# Fitting a nanobody to a PadR domain

How do you grip a surface where the few places to bury a greasy side chain lie among charged and polar groups? Every polar group you cover gives up water and needs a partner in return. That is the problem at this site on the transcription regulator PadR N-terminal domain-containing protein from Halarchaeum.

Here is the target: MTEPTDAGRGARTTLDESASDKLAHLTAFQRDLLHALDRCGPSKGLTVKRAVGEYYGEEVNHGRLYPNLDALADAGLIAKREVDGRTNEYELTERGRRALRARREWTASGGASA

And here is the starting nanobody: QVQLQESGGGLVQAGGSLRLSCAASGGISSIDFMAWFRQAPGKAREFAAGISTRGGSTDYEDSVKGRFTISRDNAKNTMYLQMNSLKPEDTAVYYCAAFVLLSGGGFDDGRYKTYWGKGTQVTVSS

Predicted structure:
Amino acid sequence: MTEPTDAGRGARTTLDESASDKLAHLTAFQRDLLHALDRCGPSKGLTVKRAVGEYYGEEVNHGRLYPNLDALADAGLIAKREVDGRTNEYELTERGRRALRARREWTASGGASA
Amino acid sequence: QVQLQESGGGLVQAGGSLRLSCAASGGISSIDFMAWFRQAPGKAREFAAGISTRGGSTDYEDSVKGRFTISRDNAKNTMYLQMNSLKPEDTAVYYCAAFVLLSGGGFDDGRYKTYWGKGTQVTVSS
């Protein structure tokens, strides 16, 4: 008779399941932007643009990039801050970091389920 | 300061068409770029289409390419979204956004502000 193994999994994932659902509704481009910010830390748009462009192997159009960064900020997954009262900088929020962690755990746990 | 007013939303059957309008007012001379976003129930607000106020260059999210056409009337400071071949998946609140450049830099320097309209509902029935 196997012991119930759900207690640890349930406790570990209780709050983060809502955050994981937030990423399920994003486009692939938006998820890639989150990963770029995770790698870069707090950044101006140029830094994010270069990071995503390197990943795609092609230049990212600013008319696509900046509206999508604003959409992620509106969703509460990144923060758009005015540095010096004039210059926008982007950073993952704690909610955004938790959501990325939950997604990483979700993708990794698929191989561990038994 | 910039004010955006959307109109033209409503209920339409699948395969039908709607035209959305977004009128801009209130200190609008520095708007560089305007866009339509949409938000379906339970989803994040997503970019759908954008247009530069100079030169009229356009960009579209893949899911709407070939079906939606964005345009702008500079004399009226009004942006339009012609939506054809509508699908139930297009059901969303559609938001107008204006991207205003600040002096001393550009988008890559982070020197811009975004203004949002209140949204207009589009419902596509099957």
């Amino acid at each position: 008779m196997t012991e119930p193994t759900d207690a640890g999994r349930g406790a570990r994932t209780t709050l983060d399941e809502s955050a994981s659902d937030k990423l399920a509704h994003l486009t692939a481009f938006q998820r890639d932007l989150l990963h770029a910010l995770d790698r870069c830390g707090p950044s101006k748009g140029l830094t994010v643009k270069r990071a995503v462009g390197e990943y795609y192997g092609e230049e990212v159009n600013h008319g696509r990039l900046y509206p999508n960064l604003d959409a992620l900020a509106d969703a509460g997954l990144i923060a758009k801050r005015e540095v010096d009262g004039r210059t926008n900088e982007y950073e993952l929020t704690e909610r955004g970091r938790r959501a990325l962690r939950a997604r990483r755990e979700w993708t990794a746990s698929g191989g561990a389920s038994a | 300061q910039v004010q955006l007013q959307e109109s033209g939303g409503g209920l339409v059957q699948a395969g039908g068409s709607l035209r959305l309008s977004c009128a801009a007012s209130g200190g609008i001379s520095s708007i560089d770029f305007m866009a339509w976003f949409r938000q379906a129930p339970g989803k994040a607000r997503e970019f759908a289409a954008g247009i530069s106020t100079r030169g009229g260059s356009t960009d579209y999210e893949d899911s709407v390419k070939g079906r939606f056409t964005i345009s702008r009337d500079n004399a009226k400071n009004t942006m339009y979204l012609q939506m054809n071949s509508l699908k139930p998946e297009d059901t969303a609140v559609y938001y107008c956004a204006a991207f205003v450049l600040l002096s001393g830099g550009g988008f890559d320097d982070g020197r811009y502000k975004t203004y949002w309209g209140k949204g207009t509902q589009v419902t596509v029935s099957s």

The structures and binding effects that follow are computed, not measured, and may be mistaken. Numbering runs sequentially along each chain and follows no antibody scheme.

In the starting design, our first running best, the binder's F37, F47 and F99 gather around P67 on a target helix, while its F33 rests on target G63. The long CDR3 loop reaches target Y66, D70 and N88.

## CDR3 and the surface from Y66 to N88

We begin with F33A+F107L+G110S, and its predicted effect on binding is a probable impairment. The binder's F33 lay against target G63, its F107 against H62 and Y66, and its G110 made backbone hydrogen bonds with N88. The variant cannot be placed reliably, so we cannot tell whether the lost rings or the lost glycine matter more.

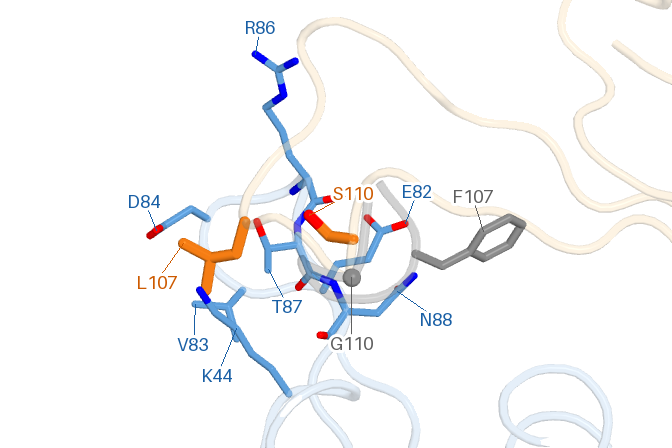
G110S and F107L are overlaid on the earlier pose near target K44, T87 and N88, with old side chains gray, new ones orange and target residues blue. These views use one predicted model apiece and draw its polar contacts as dashes; the text counts only contacts that most of the models share.

F107Y is predicted to leave the nanobody an equally good binder. The phenylalanine touched target H62 and Y66, whereas the tyrosine finds no lasting partner, which suggests that this packing is dispensable. We keep the starting design.

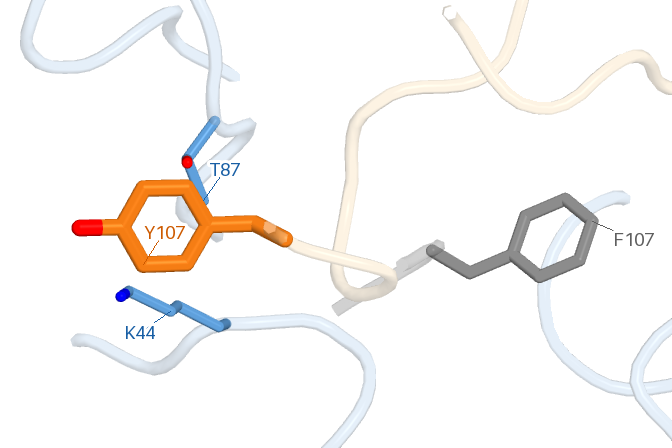
F107Y appears near target K44 and T87, with the old binder superposed on the new pose.

The D108W+G110Y variant's modelled engagement with the target likely fades. Binder D108 had a salt bridge to target K49, a hydrogen bond to Y66 and contact with L46. Tryptophan cannot supply that charge, but the glycine facing target N88 changes too, and there is no dependable pose to separate the effects.

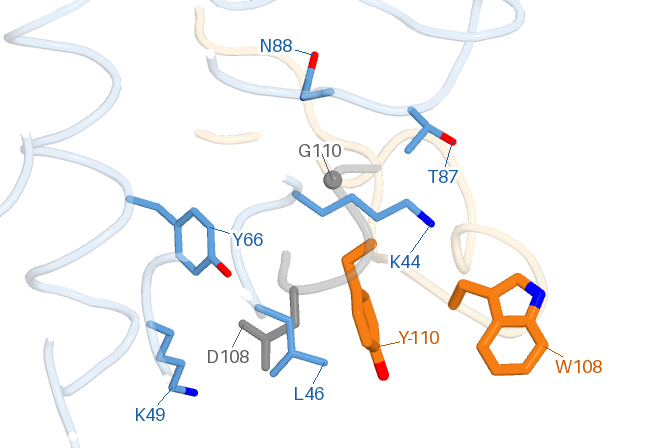
D108W and G110Y are overlaid on the earlier pose beside target L46, K49, Y66 and N88.

For D59E+G110Y+Y112F, the computed outcome is a loss. Binder D59, in CDR2, only grazed the target. Binder Y112 lay against target Y66 and D70 and hydrogen-bonded to D70 and Y90. Its hydroxyl disappears along with the glycine at 110, and the variant's placement becomes uncertain.

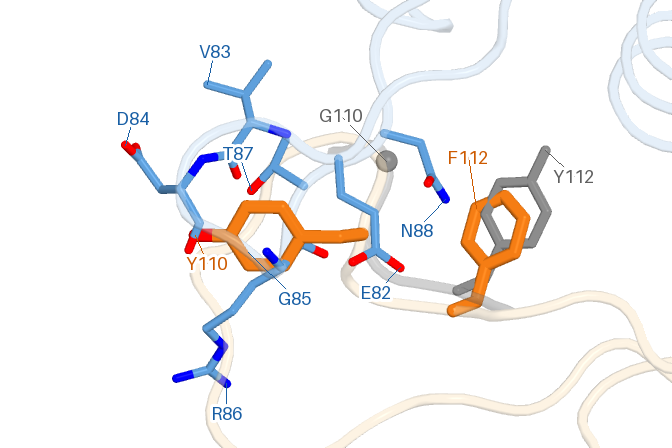
Y112F and G110Y are set on the earlier pose alongside target E82 through N88.

The binder bearing F33P+D108E+Y112F is expected to stick about as well as the running best. Its P33 touches target H62 and G63, E108 loses the salt bridge to K49, and F112 keeps only the packing against Y66. Binder K43 and F107 also lose contacts. So the polar bonds at 108 and 112 look negotiable, unless the proline compensates. These mutations are not carried forward.

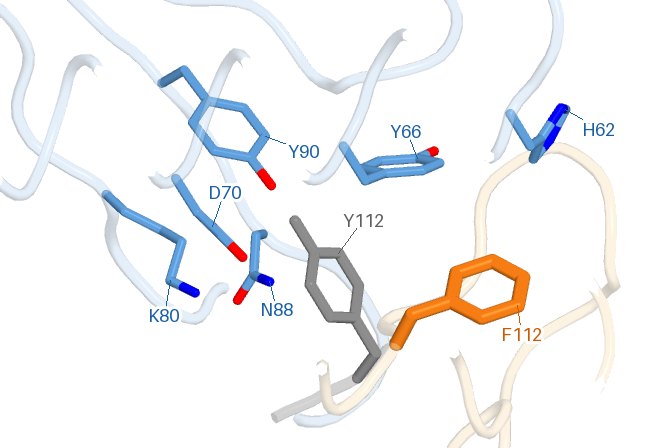
Y112F is shown with target Y66, D70, N88 and Y90.

Variant D108L+D109Y+Y112D gives a predicted affinity loss. Binder D109 merely brushed target T87, but D108 gives up its charge, and an acid replaces the ring beside target D70. Repulsion there is plausible, though we have no trustworthy pose to confirm it.

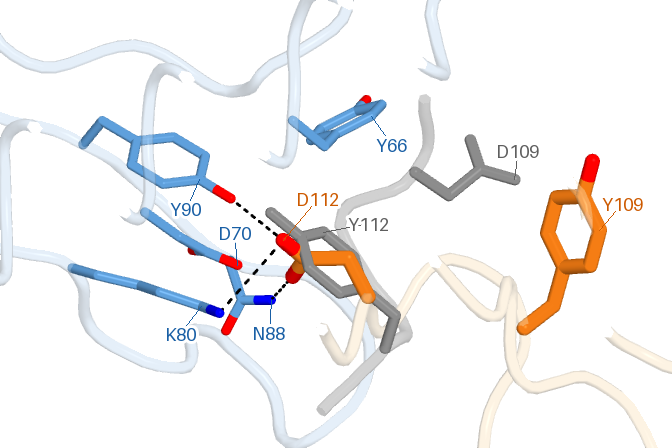
Y112D and D109Y are shown with target Y66, D70, K80 and Y90.

For D59K+D109S+Y112R, the prediction is a probable impairment. The binder loses two lightly engaged acids, a lysine arrives near target R64, and arginine replaces the ring against target Y66. Either like charges or lost packing could be responsible, and no clear binding arrangement emerges.

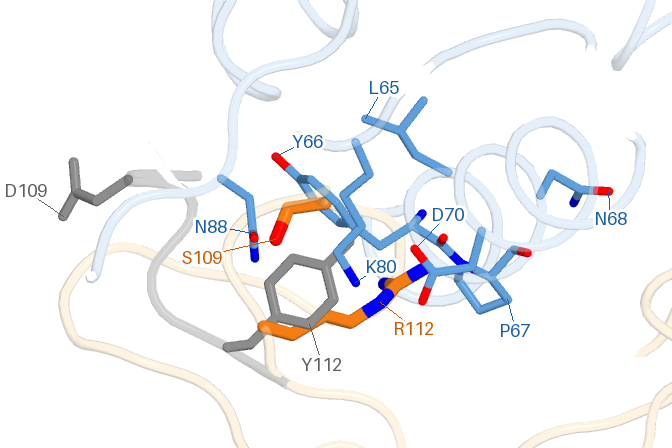
Y112R and D109S are overlaid on the earlier pose near target Y66, D70 and N88.

G110Y alone leaves the nanobody a weaker binder in the prediction, with no reliable pose. Now the glycine is isolated. It permits backbone shapes that other residues resist, and its hydrogen bonds with target N88 may depend on that freedom, or simply on its small size. Either reading fits the earlier serine and tyrosine variants.

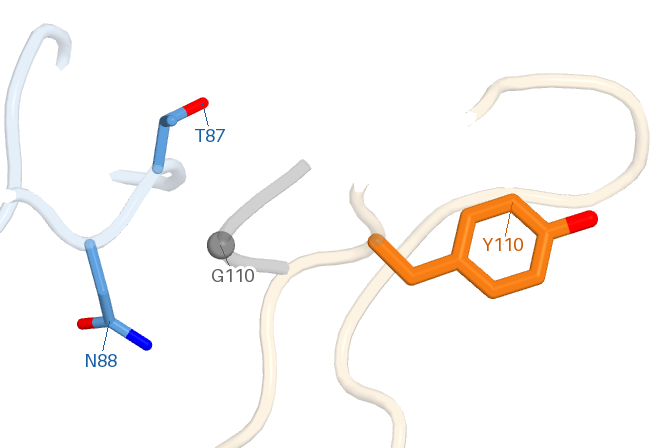
G110Y is set on the earlier pose next to target T87 and N88.

## The helix face around H62, G63 and P67

The F33R variant's computed engagement likely weakens. Binder F33, in CDR1, covered target G63, where the absence of a side chain exposes the helix backbone. A long, positive arginine may suit this spot poorly with target R64 next door, although the variant's own contacts remain unresolved.

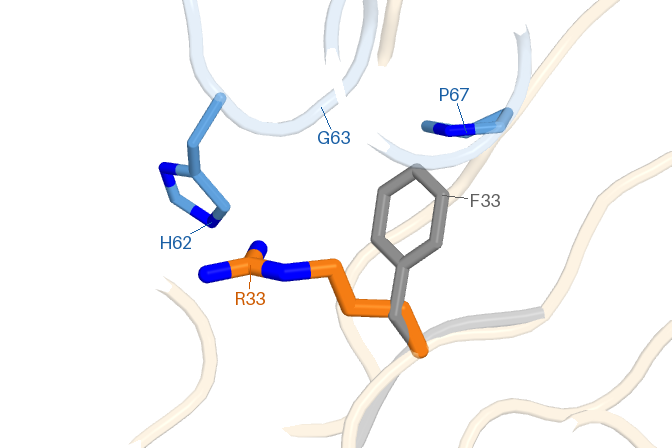
F33R is overlaid on the earlier pose by target H62, G63 and P67.

The predicted outcome of F99R is a loss of engagement. Binder F99, at the base of CDR3, pressed against the nonpolar ring of target P67. Burying a charge there is probably costly, and the arginine variant settles into no convincing pose.

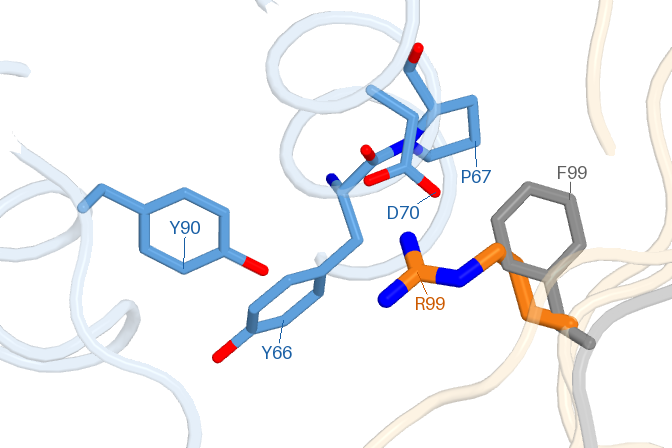
F99R is shown with target Y66, P67, D70 and Y90.

The binder bearing T58L+F99L is predicted to stick far better than the running best. Where F99 met target P67, L99 lies against H62 and Y66. Around it, binder W116 reaches P67 and F33 gains H62, while F107 lets go of H62 and Y66, and K43 leaves H25. Perhaps the smaller, still nonpolar leucine lets the helix seat differently. Position 58 has no stable target contact before or after, but it could act indirectly, so the credit belongs to the pair. This becomes the running best.

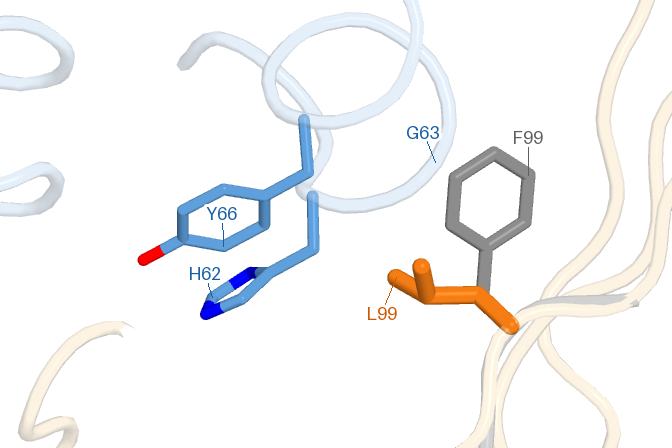
F99L appears with target H62, G63 and Y66, with the old binder superposed on the new pose.

On that background, F33Y+Y112L gives a predicted affinity loss. Binder F33 now spans target N61, H62 and G63, and tyrosine drops H62. Binder L112 still meets target Y66, as Y112 did, though perhaps less snugly than a flat ring. Either mutation could carry the cost.

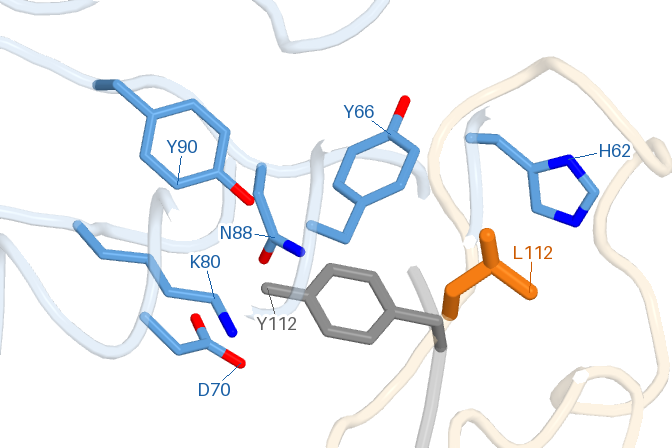
Y112L is shown with target H62, Y66, D70 and Y90.

For F33Y+L101I, the modelled effect on binding is a probable impairment. Binder Y33 holds only target G63, losing N61 and H62, while neither residue at 101 keeps a target contact. Suspicion falls on the added hydroxyl, but isoleucine could also reshape CDR3.

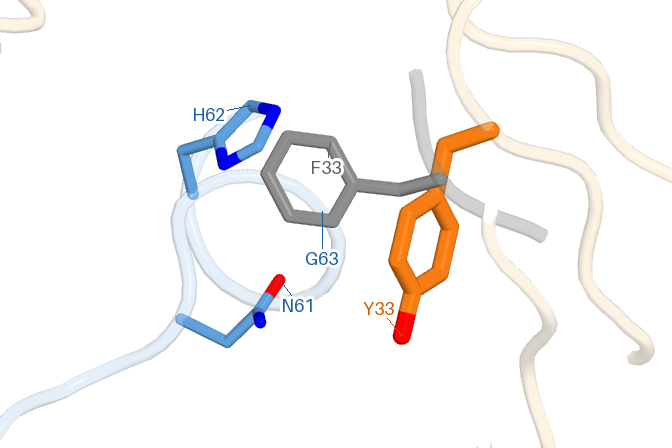
F33Y is shown beside target N61, H62 and G63.

F33K+L99I+Y112H is expected to leave us with a weaker binder. Its K33 loses target N61, and I99 trades H62 for G63 and P67. Yet H112 keeps Y66 and adds backbone hydrogen bonds to K80 and N88, and binder D108 regains its salt bridge with target K49. The contacts do not readily explain the loss, although a positive charge at 33 again accompanies one.

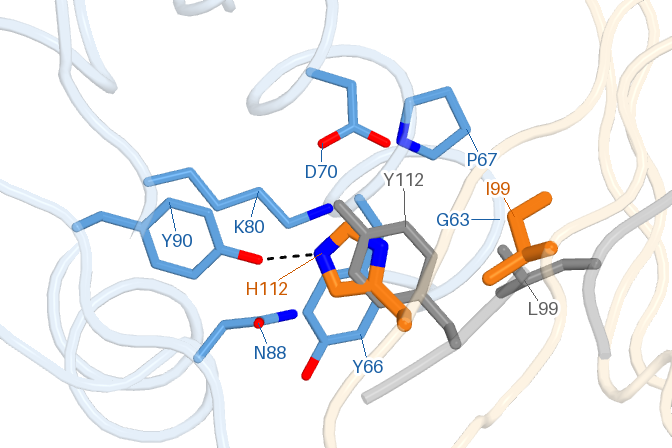
Y112H and L99I are shown with target G63, Y66, P67, K80 and N88.

The F33Y+D59V variant's predicted engagement falls off sharply. In the running best, binder D59 forms a salt bridge with target R64, which valine cannot make. The variant has no credible pose. Since the other F33Y variants suffer less, the missing charge pair is a reasonable suspect for the extra damage.

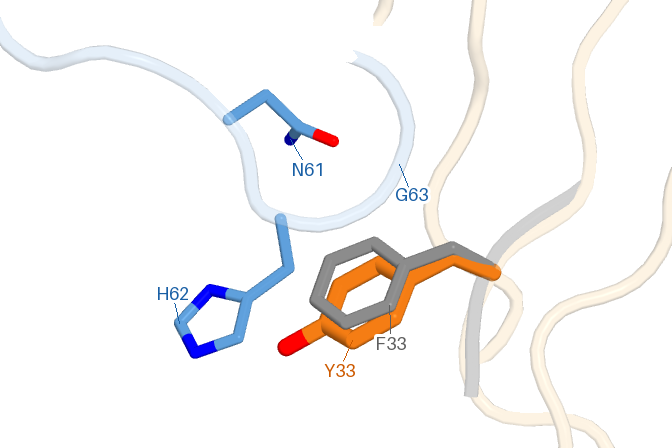
F33Y is overlaid on the earlier pose near target N61, H62 and G63.

## The binder's loops and the rim near N61

The computed outcome of G105S is an improvement in engagement. Neither glycine nor serine at this CDR3 position holds on to the target here. Elsewhere, binder D59 gains a hydrogen bond to the backbone of target N61, and binder K65 pairs with target E58, although binder D62 also comes near that acid. Serine may restrict the loop and so adjust the fit. G105S joins the running best.

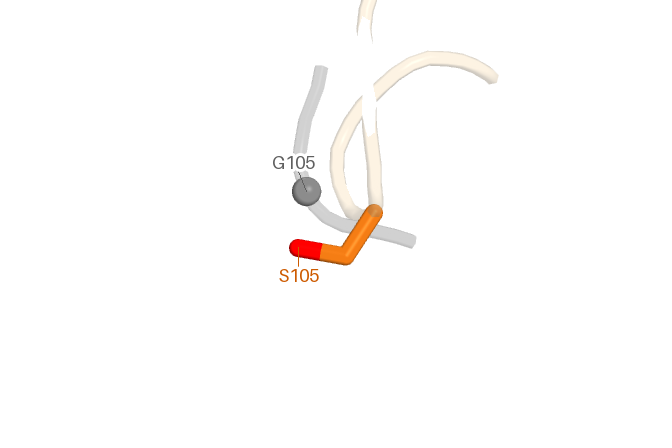
G105S is shown with no target residue near enough to draw.

The binder bearing R54A is predicted to stick less well than the running best. This CDR2 position has no persistent target contact with either side chain, so the contacts offer no explanation. We keep the arginine.

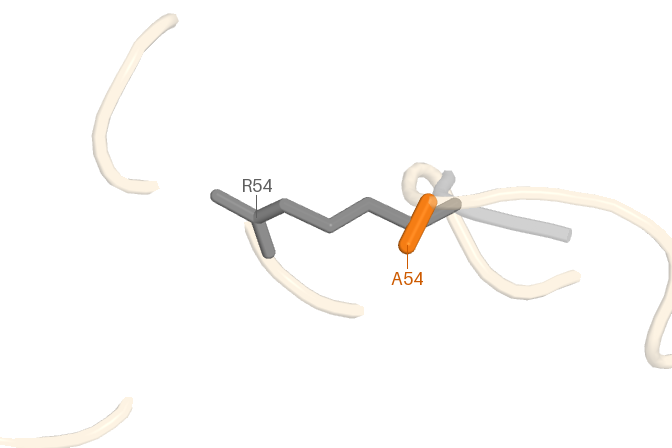
R54A is shown with no target residue in drawing range.

Variant D32S+F33D+G55D gives a predicted affinity gain. Binder F33 was lying against target N61 and H62, whereas D33 meets H62 and G63 and hydrogen-bonds to the G63 backbone. A carboxylate is a natural partner for backbone amides exposed near the start of a helix. Binder S57 also gains a backbone hydrogen bond to target N61, and binder R111 bonds to the backbone of target G85. Positions 32 and 55 make no lasting contact before or after, but the three mutations are tested only together, and all are kept.

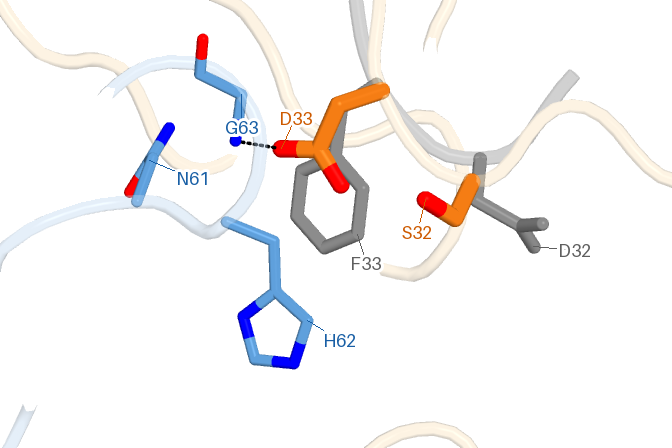
F33D and D32S are shown with target N61, H62 and G63.

## The whole interface

The best design overall carries D32S+F33D+G55D+T58L+F99L+G105S. It is predicted to bind far better than the start, and its interface is modelled with confidence.

Here is its sequence: QVQLQESGGGLVQAGGSLRLSCAASGGISSISDMAWFRQAPGKAREFAAGISTRDGSLDYEDSVKGRFTISRDNAKNTMYLQMNSLKPEDTAVYYCAALVLLSGSGFDDGRYKTYWGKGTQVTVSS

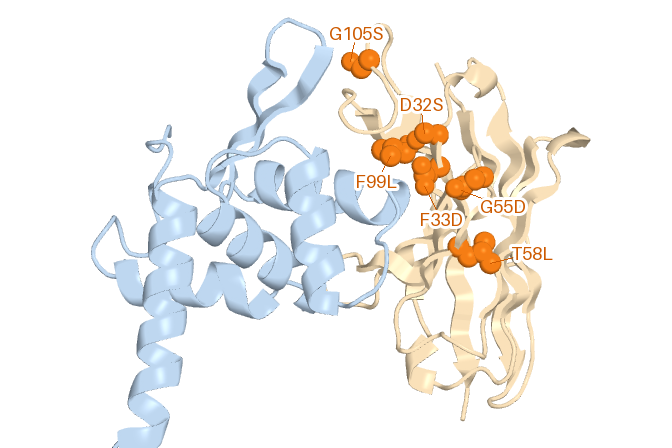
The whole final complex shows the target in pale blue and the binder in pale orange, with side chains that differ from the start as orange spheres.

So what does this target want? At the centre, the predictions favor nonpolar cover for its helix. Binder L99 lies across target H62, Y66 and P67, with binder F37, T114 and W116 around that proline. Leucine at 99, introduced together with L58, is favored, and arginine there is best avoided. At binder position 112, an aromatic ring against target Y66 looks safest. Phenylalanine is tolerated in one combination, while every variant with aspartate, arginine, leucine or histidine loses ground, always alongside other mutations.

Around the rim, the predictions favor matched polar groups: binder D33 at the backbone of target G63, D59 against N61 and R64, K65 against E58, and R111 against E82 and its neighbours. Binder S105 also reaches the backbone of target R86 in the final complex. At position 33, they point toward a short acid and away from arginine, lysine or tyrosine, though only arginine is tested alone.

Finally, the predictions favor keeping the binder's G110 and R54. Neither holds a steady target contact in the final complex, yet G110Y and R54A each lower predicted affinity where they are tried, so avoid assuming that a residue without contacts is free to change.